Nanobody mutations against an Hpt domain-containing protein

The target is an Hpt domain-containing protein from Sphingobacteriaceae.

Target sequence: MSDDNNAPKIDIDLSYLSDVANGSTEFIIDMIDIFIDQTPLYVKQLGLAIQEKNWKTVADISHKIKPTLAFMGVIKARDDMEEIESNARSLENLDEIQSKFNDLEIICNHLFVRLQQLKKELQTKL

Starting nanobody, numbered sequentially along the chain: QVQLVESGGGLVQAGGSLRLSCAASGRTFDIQIVGWFRQAPGKEREIVGAIIWDFPVAYYADSVRGRVTISRDYAQNTVYLQMNSLKPEDTAVYYCAATRDDDFLKALSPKGSDYWGQGTQVTVSS

In silico complex, binder last:
């Protein structure tokens, strides 16, 4: 598979999700399912809004996805969304938005793979 | 700037059901997480459950898990708490609360919420 040397090197930390779950494996599985189901829609909409330079929509979507990224422990991505939101609302540093969005896509793709594997492992332990 | 109004409380026989509503108004875009809390006489206010405002995942405290459901009506900016199989120990004033912070663990604590409703009384008789 192709290697992206510019890919963010973010280790996915599931300790926050584990803390919120308070030992509930079913809660973790539910959370994984919802994240994988809904997050691609937000990412697609954000990408389209950036291409259209619809900065209000860019800011609104970035705002809405932040708690989900924080919840999954992907703090770099959450912080990037906060910066995108701020930049889009103020119309400043707009040239940085595409790069942060590209990072989000890479992080989410890696996260989806790891979350599917985690779900499978958790289901065998039920 | 955000106003929360609970409704739907009342007197119910043990084993019965109630649906509480929390209508949000004002700057509702600022809301990140909504929590339902309750306070029984002589006890501290405790979490019942919480939901991410824009993401359909809900946490439930162990004492109510399996008996309650939190949902949201996106068109009316209203969060519901459906309570089934009610017990006398569920008697309490129920409050909805909201946070502007995307930290879900913070939202599970009464001290972590930015906005509070006035509360609605639920009384479960045997």

Every structure and binding outcome described here is predicted by computer, not measured.

1. What does F55D/A58E do to the nanobody's CDR2? F55 lies against target I34, F35, Q38 and T68, while A58 grazes target F27. The mutant ranks far worse than the start and cannot be placed reliably on the target. A carboxylate probably suits this largely nonpolar patch poorly, though either mutation could be responsible.

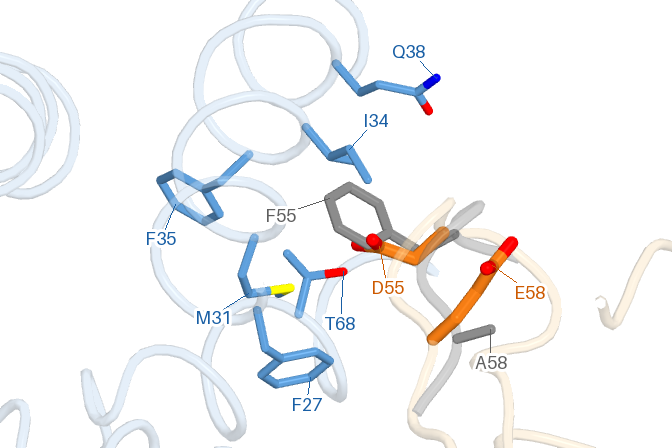
F55D/A58E laid onto the starting pose, with old side chains gray, new ones orange and target residues, including F27, I34 and Q38, blue. The close-ups each come from a single predicted structure, whose polar contacts are dashed; the text goes by what most predictions agree on, which may be fewer bonds.

2. How does F29L/P56G/F104G fare? F29 in CDR1 touches target H63 and R89, P56 meets target I34 and Q38, and F104 in CDR3 rests on target Y16, V20 and F71. Predicted affinity decreases, and the pose becomes uncertain. The glycines may both remove packing and loosen the loops.

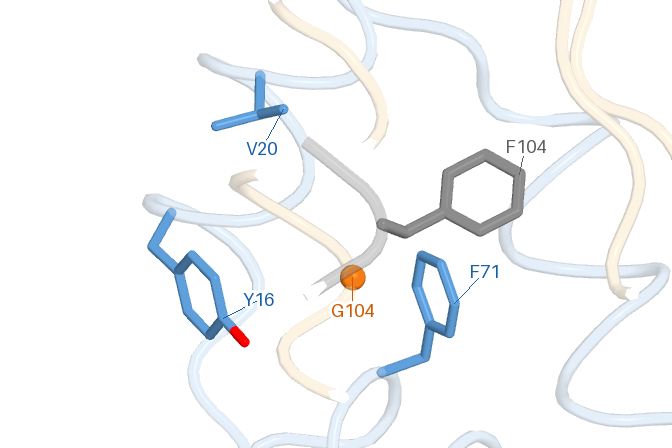
F104G beside target Y16, V20 and F71.

3. What about F29L/F104S, which keeps P56 but again replaces the rings facing target H63 and target Y16, V20 and F71? By the model, this mutant is far less likely to bind. No dependable pose emerges. Serine would cover little of the nonpolar patch, but its effect cannot be separated from that of F29L.

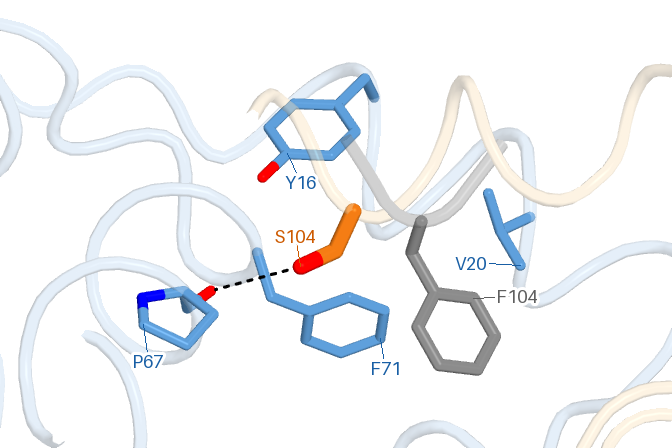
F104S with target Y16, V20, P67 and F71.

4. What follows from Y59L/L105V? Y59 leans on target F27, and L105 lies along target Y16, D19 and V20, hydrogen-bonding to Y16 through its backbone. The predicted effect is strongly negative, leaving the binding geometry unresolved. Both replacements are hydrophobic, so reach or shape may be the difficulty.

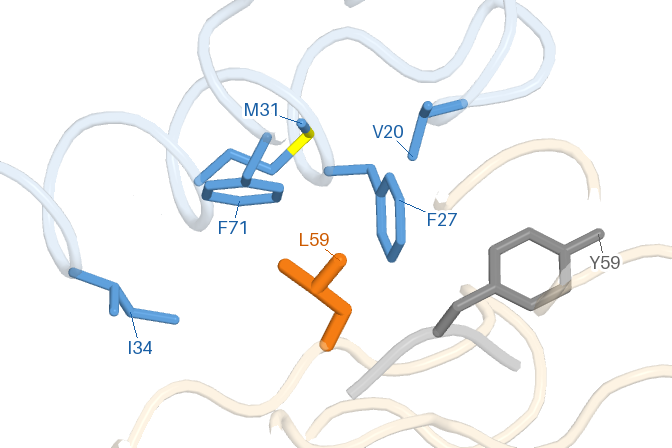
Y59L near target V20, F27 and F71.

5. What happens with Q32Y alone, where the CDR1 glutamine touches target P67? Predicted affinity increases, and this mutant becomes the working design. The tyrosine keeps that contact and also packs against and hydrogen-bonds to target H63 and K66. Covering more of this helix face probably explains the gain.

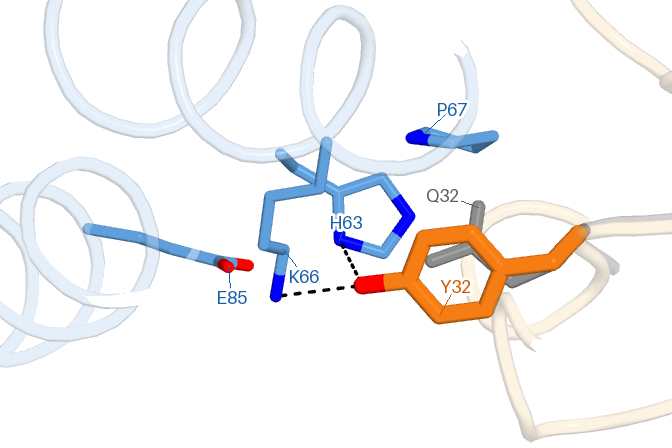
Q32Y with target H63, K66 and P67.

6. Where does Y32R/V57A/F104T lead? Y32 spans target H63, K66 and P67, V57 meets target F27, M31 and I34, and F104 covers target Y16, V20 and F71. The combination is predicted to destabilize the complex greatly and gives no trustworthy pose. Likely costs are lost hydrophobic surface and a positive charge near target K66.

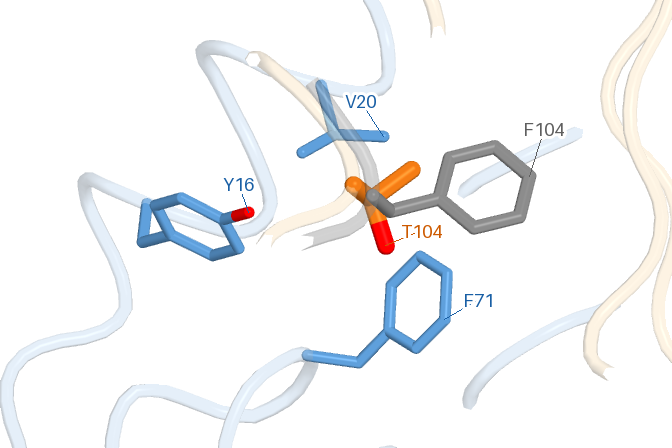
F104T facing target Y16, V20 and F71.

7. How does Y32G/I52T compare, given that both original residues touch target P67 and Y32 also bonds to target H63 and K66? It ranks far worse than the working design. Its contacts cannot be read with confidence, but the smaller side chains plausibly leave the target proline uncovered.

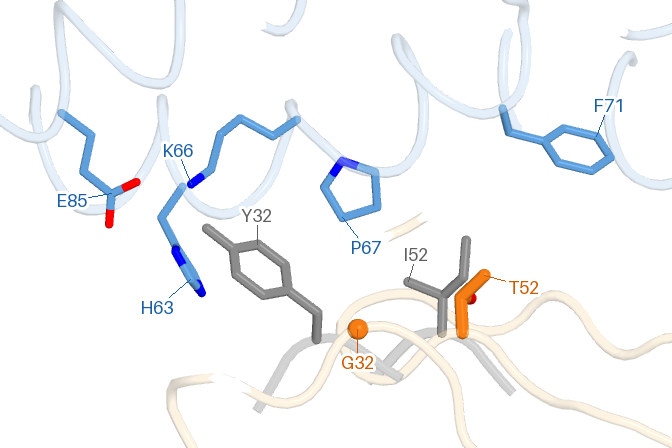
Y32G/I52T around target H63, K66, P67 and F71.

8. What should we expect of F29S/L105K/S109E? F29 contacts target D60, H63 and R89, L105 contacts target Y16, D19 and V20, and S109 has no lasting partner. The predicted effect is positive, and all three mutations are carried forward. K105 keeps leucine's contacts and adds a salt bridge to target D19. S29 loses the ring's packing but retains a backbone hydrogen bond to target H63, binder I31 gains one, and E109 stays free of the target. The salt bridge is a plausible cause, though it is not tested alone.

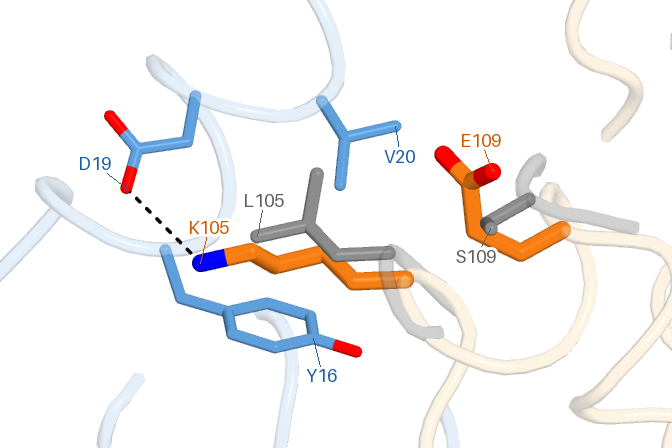
L105K/S109E with target Y16, D19 and V20.

9. What comes of Y32Q/F104I, which replaces the tyrosine on target H63, K66 and P67 and the phenylalanine on target Y16, V20 and F71? Predicted affinity decreases sharply, with no clear placement of the nanobody. Restoring glutamine undoes an earlier gain, and branched isoleucine may fit poorly where a flat ring sat.

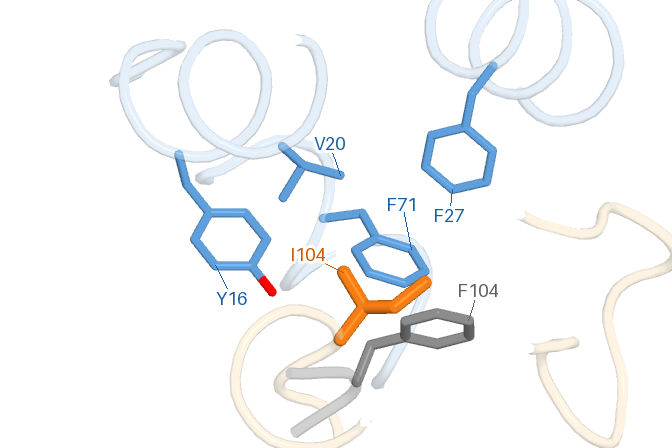
F104I among target Y16, V20, F27 and F71.

10. What does F55H change, with the phenylalanine now lying against target Q38, Y42, I65 and T68? The mutant ranks worse. Histidine touches target I34 and hydrogen-bonds to Q38 and T68, but leaves Y42 and I65. Elsewhere, binder V57 gains contact with target D30, and binder F104 stops packing against target Y16. The new polar bonds apparently fail to repay the lost hydrophobic packing.

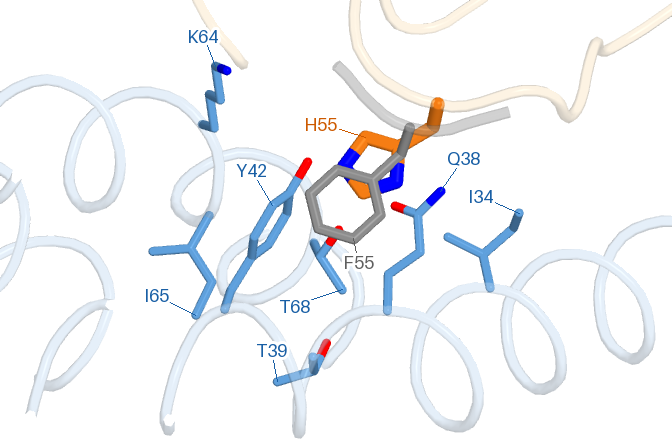
F55H with target I34, Q38, Y42, I65 and T68.

11. Which way does Y32L/A58P go? Y32 packs against target H63, K66 and P67 and hydrogen-bonds to the first two, while A58 only brushes target F27. This mutant ranks far better and becomes the working design. L32 sits against target H63, K64 and P67, and P58 still only skims the target. Binder D30 now packs against target H63 and takes over backbone bonding to it from S29 and I31. Binder F55 gains target I34, while binder D54 loses its backbone bond to target Y42. Tyrosine's hydrogen bonds thus seem dispensable here. Leucine may fit more snugly, proline may stiffen CDR2, or both.

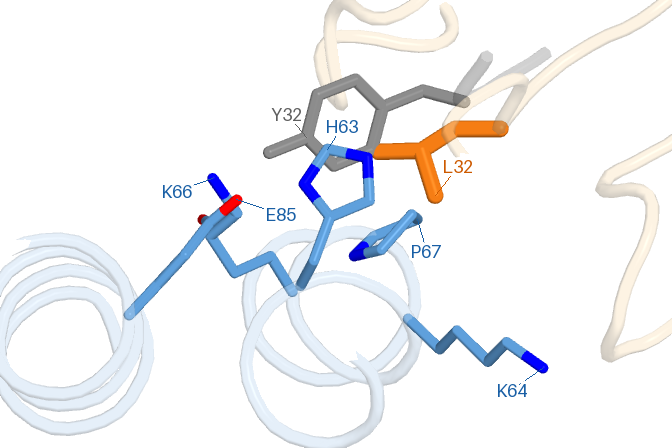
Y32L beside target H63, K64, K66 and P67.

12. What is the effect of D30K/L32D/I52M? Binder D30 holds target H63, L32 covers target H63, K64 and P67, and I52 rests on target P67 and F71. The model makes binding far less likely and settles on no pose. Despite the nearby target lysines, aspartate may be a poor substitute for leucine's nonpolar surface, although the other mutations could contribute.

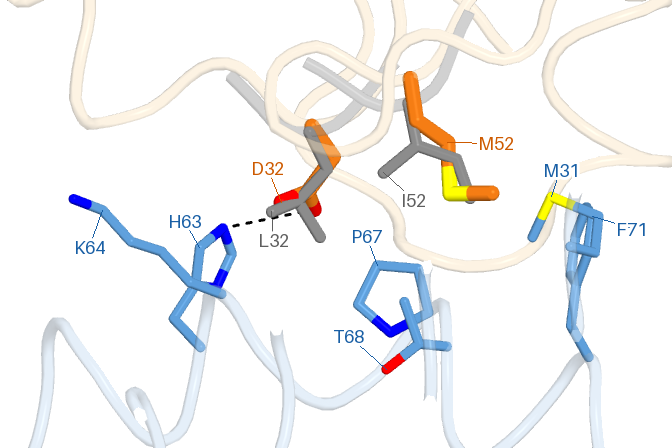
L32D/I52M near target H63, K64, P67 and F71.

13. How does CDR3 respond to D102Q/F104Y? D102 touches target K66 and P67 and forms a salt bridge with target R78, while F104 lies on target Y16, V20 and F71. The pair is predicted to destabilize the complex severely, and the geometry is left in doubt. Glutamine lacks the charge for that bridge, and tyrosine's hydroxyl may be hard to bury.

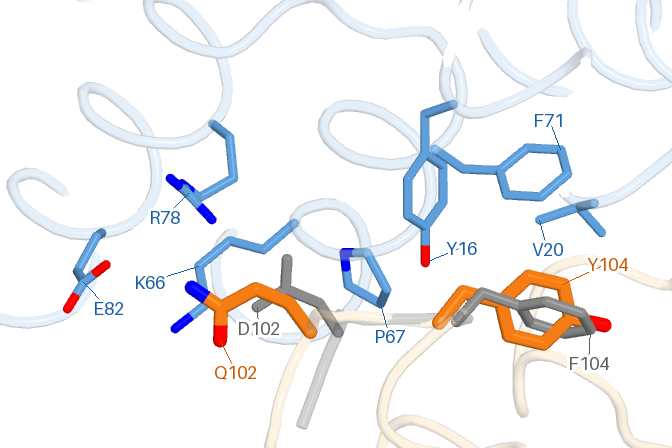
D102Q/F104Y with target Y16, V20, F71 and R78.

14. What about P58F/Y59H/F104M? P58 grazes target F27, Y59 now touches target V20, and F104 packs against target Y16, V20 and F71, its backbone bonded to Y16. Predicted affinity decreases steeply. F58 and F55 reach target F71, but H59 has no steady partner. M104 meets target Y16, A70 and F71, giving up V20 and the backbone bond. Some packing against target Q38, H63 and K64 also goes, suggesting a less favorable seating of the whole interface.

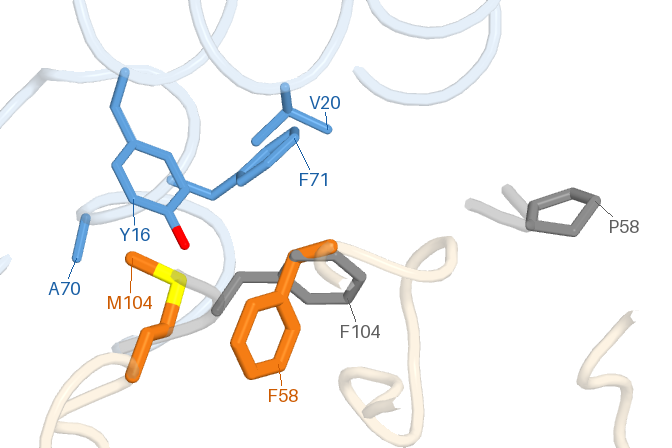
P58F/F104M beside target Y16, V20, A70 and F71.

15. What does D103V do alone, where the aspartate hydrogen-bonds to target Y16? Its predicted effect is strongly negative. Valine makes only glancing contact with that tyrosine, and binder D30 stops packing against target H63. Valine's side chain cannot accept a hydrogen bond, so this position probably needs a polar partner for the tyrosine.

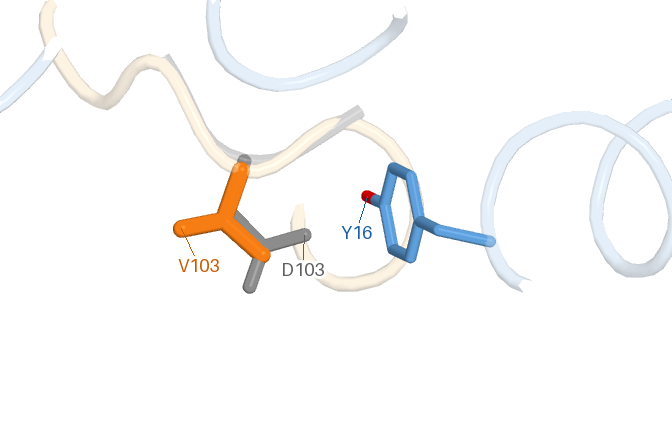
D103V next to target Y16.

16. How does I52Y/D103Y/K105Y turn out? I52 touches target P67 and F71, D103 bonds to target Y16, and K105 lies along target Y16 and V20 while pairing with D19. The mutant ranks far worse and has no reliable pose. The tyrosines remove the charges facing target Y16 and D19, and their bulk may crowd the interface.

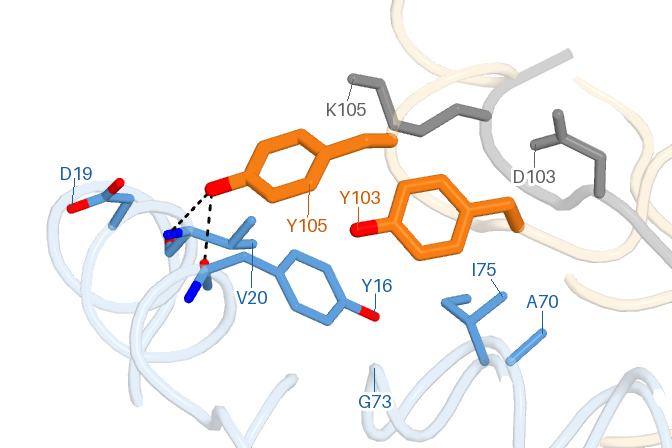
D103Y/K105Y with target Y16, D19, V20 and A70.

17. What results from D30G/Y59P/K105R? Binder D30 engages target H63, Y59 touches target V20, and K105 contacts target Y16, D19 and V20. By the model, binding is much less likely. G30 loses steady contact, and P59 merely brushes target F27. R105 keeps the salt bridge and backbone bond but no longer packs against target Y16 or V20. CDR2 gains contacts with target F27, M31 and F35 and loses others with K64 and I65, while L32 leaves target H63. Keeping the charge pair seems insufficient when the surrounding packing changes.

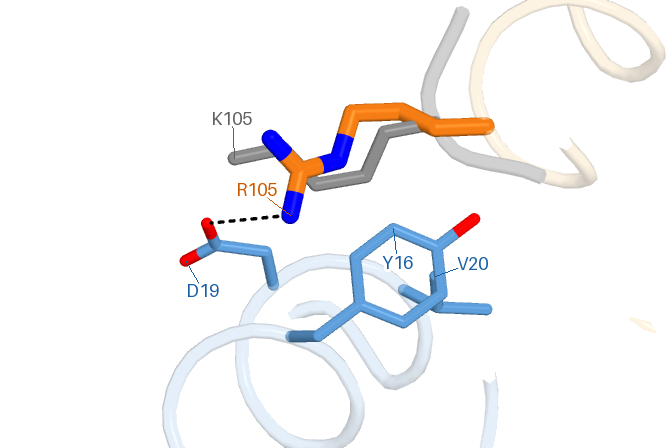
K105R alongside target Y16, D19 and V20.

The best design overall is mutant 11, which carries F29S/Q32L/A58P/L105K/S109E. It ranks far better than the start, and its interface is predicted with confidence.

Final sequence: QVQLVESGGGLVQAGGSLRLSCAASGRTSDILIVGWFRQAPGKEREIVGAIIWDFPVPYYADSVRGRVTISRDYAQNTVYLQMNSLKPEDTAVYYCAATRDDDFKKALEPKGSDYWGQGTQVTVSS

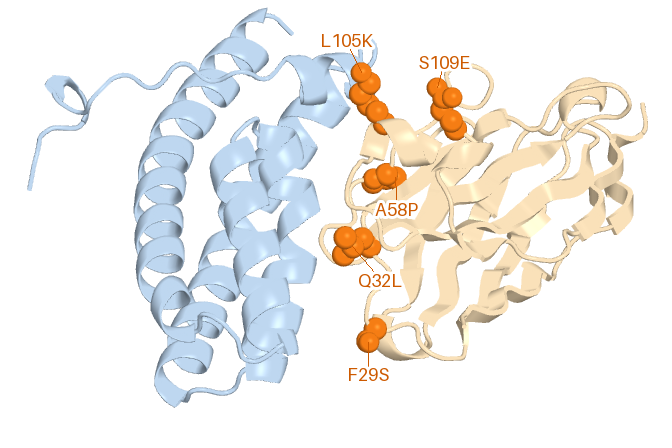
The final complex, with the target pale blue, the binder pale orange and side chains that differ from the start as orange spheres.

What, then, does this target want from a binder? The predictions favor a hydrophobic center on its helices: F55 against target I34, Y42, I65 and T68, V57 against target F27 and M31, I52 against target P67 and F71, and F104 against target Y16, V20 and F71. Every mutant replacing F104 ranks worse, though none changes it alone. At binder position 32, they favor a side chain that covers target H63 as well as P67, with leucine, accompanied by P58, ranking best.

Around that center, they favor matched polar partners: acidic D102 for target R78, an acceptor such as D103 for target Y16, and K105, whose hydrocarbon chain packs while its charge meets target D19. They disfavor histidine at binder position 55 and valine at 103, each tested alone. Less directly, the combined mutations argue against putting small, polar or charged residues in the hydrophobic center, or trading the charged partners for bulky aromatics.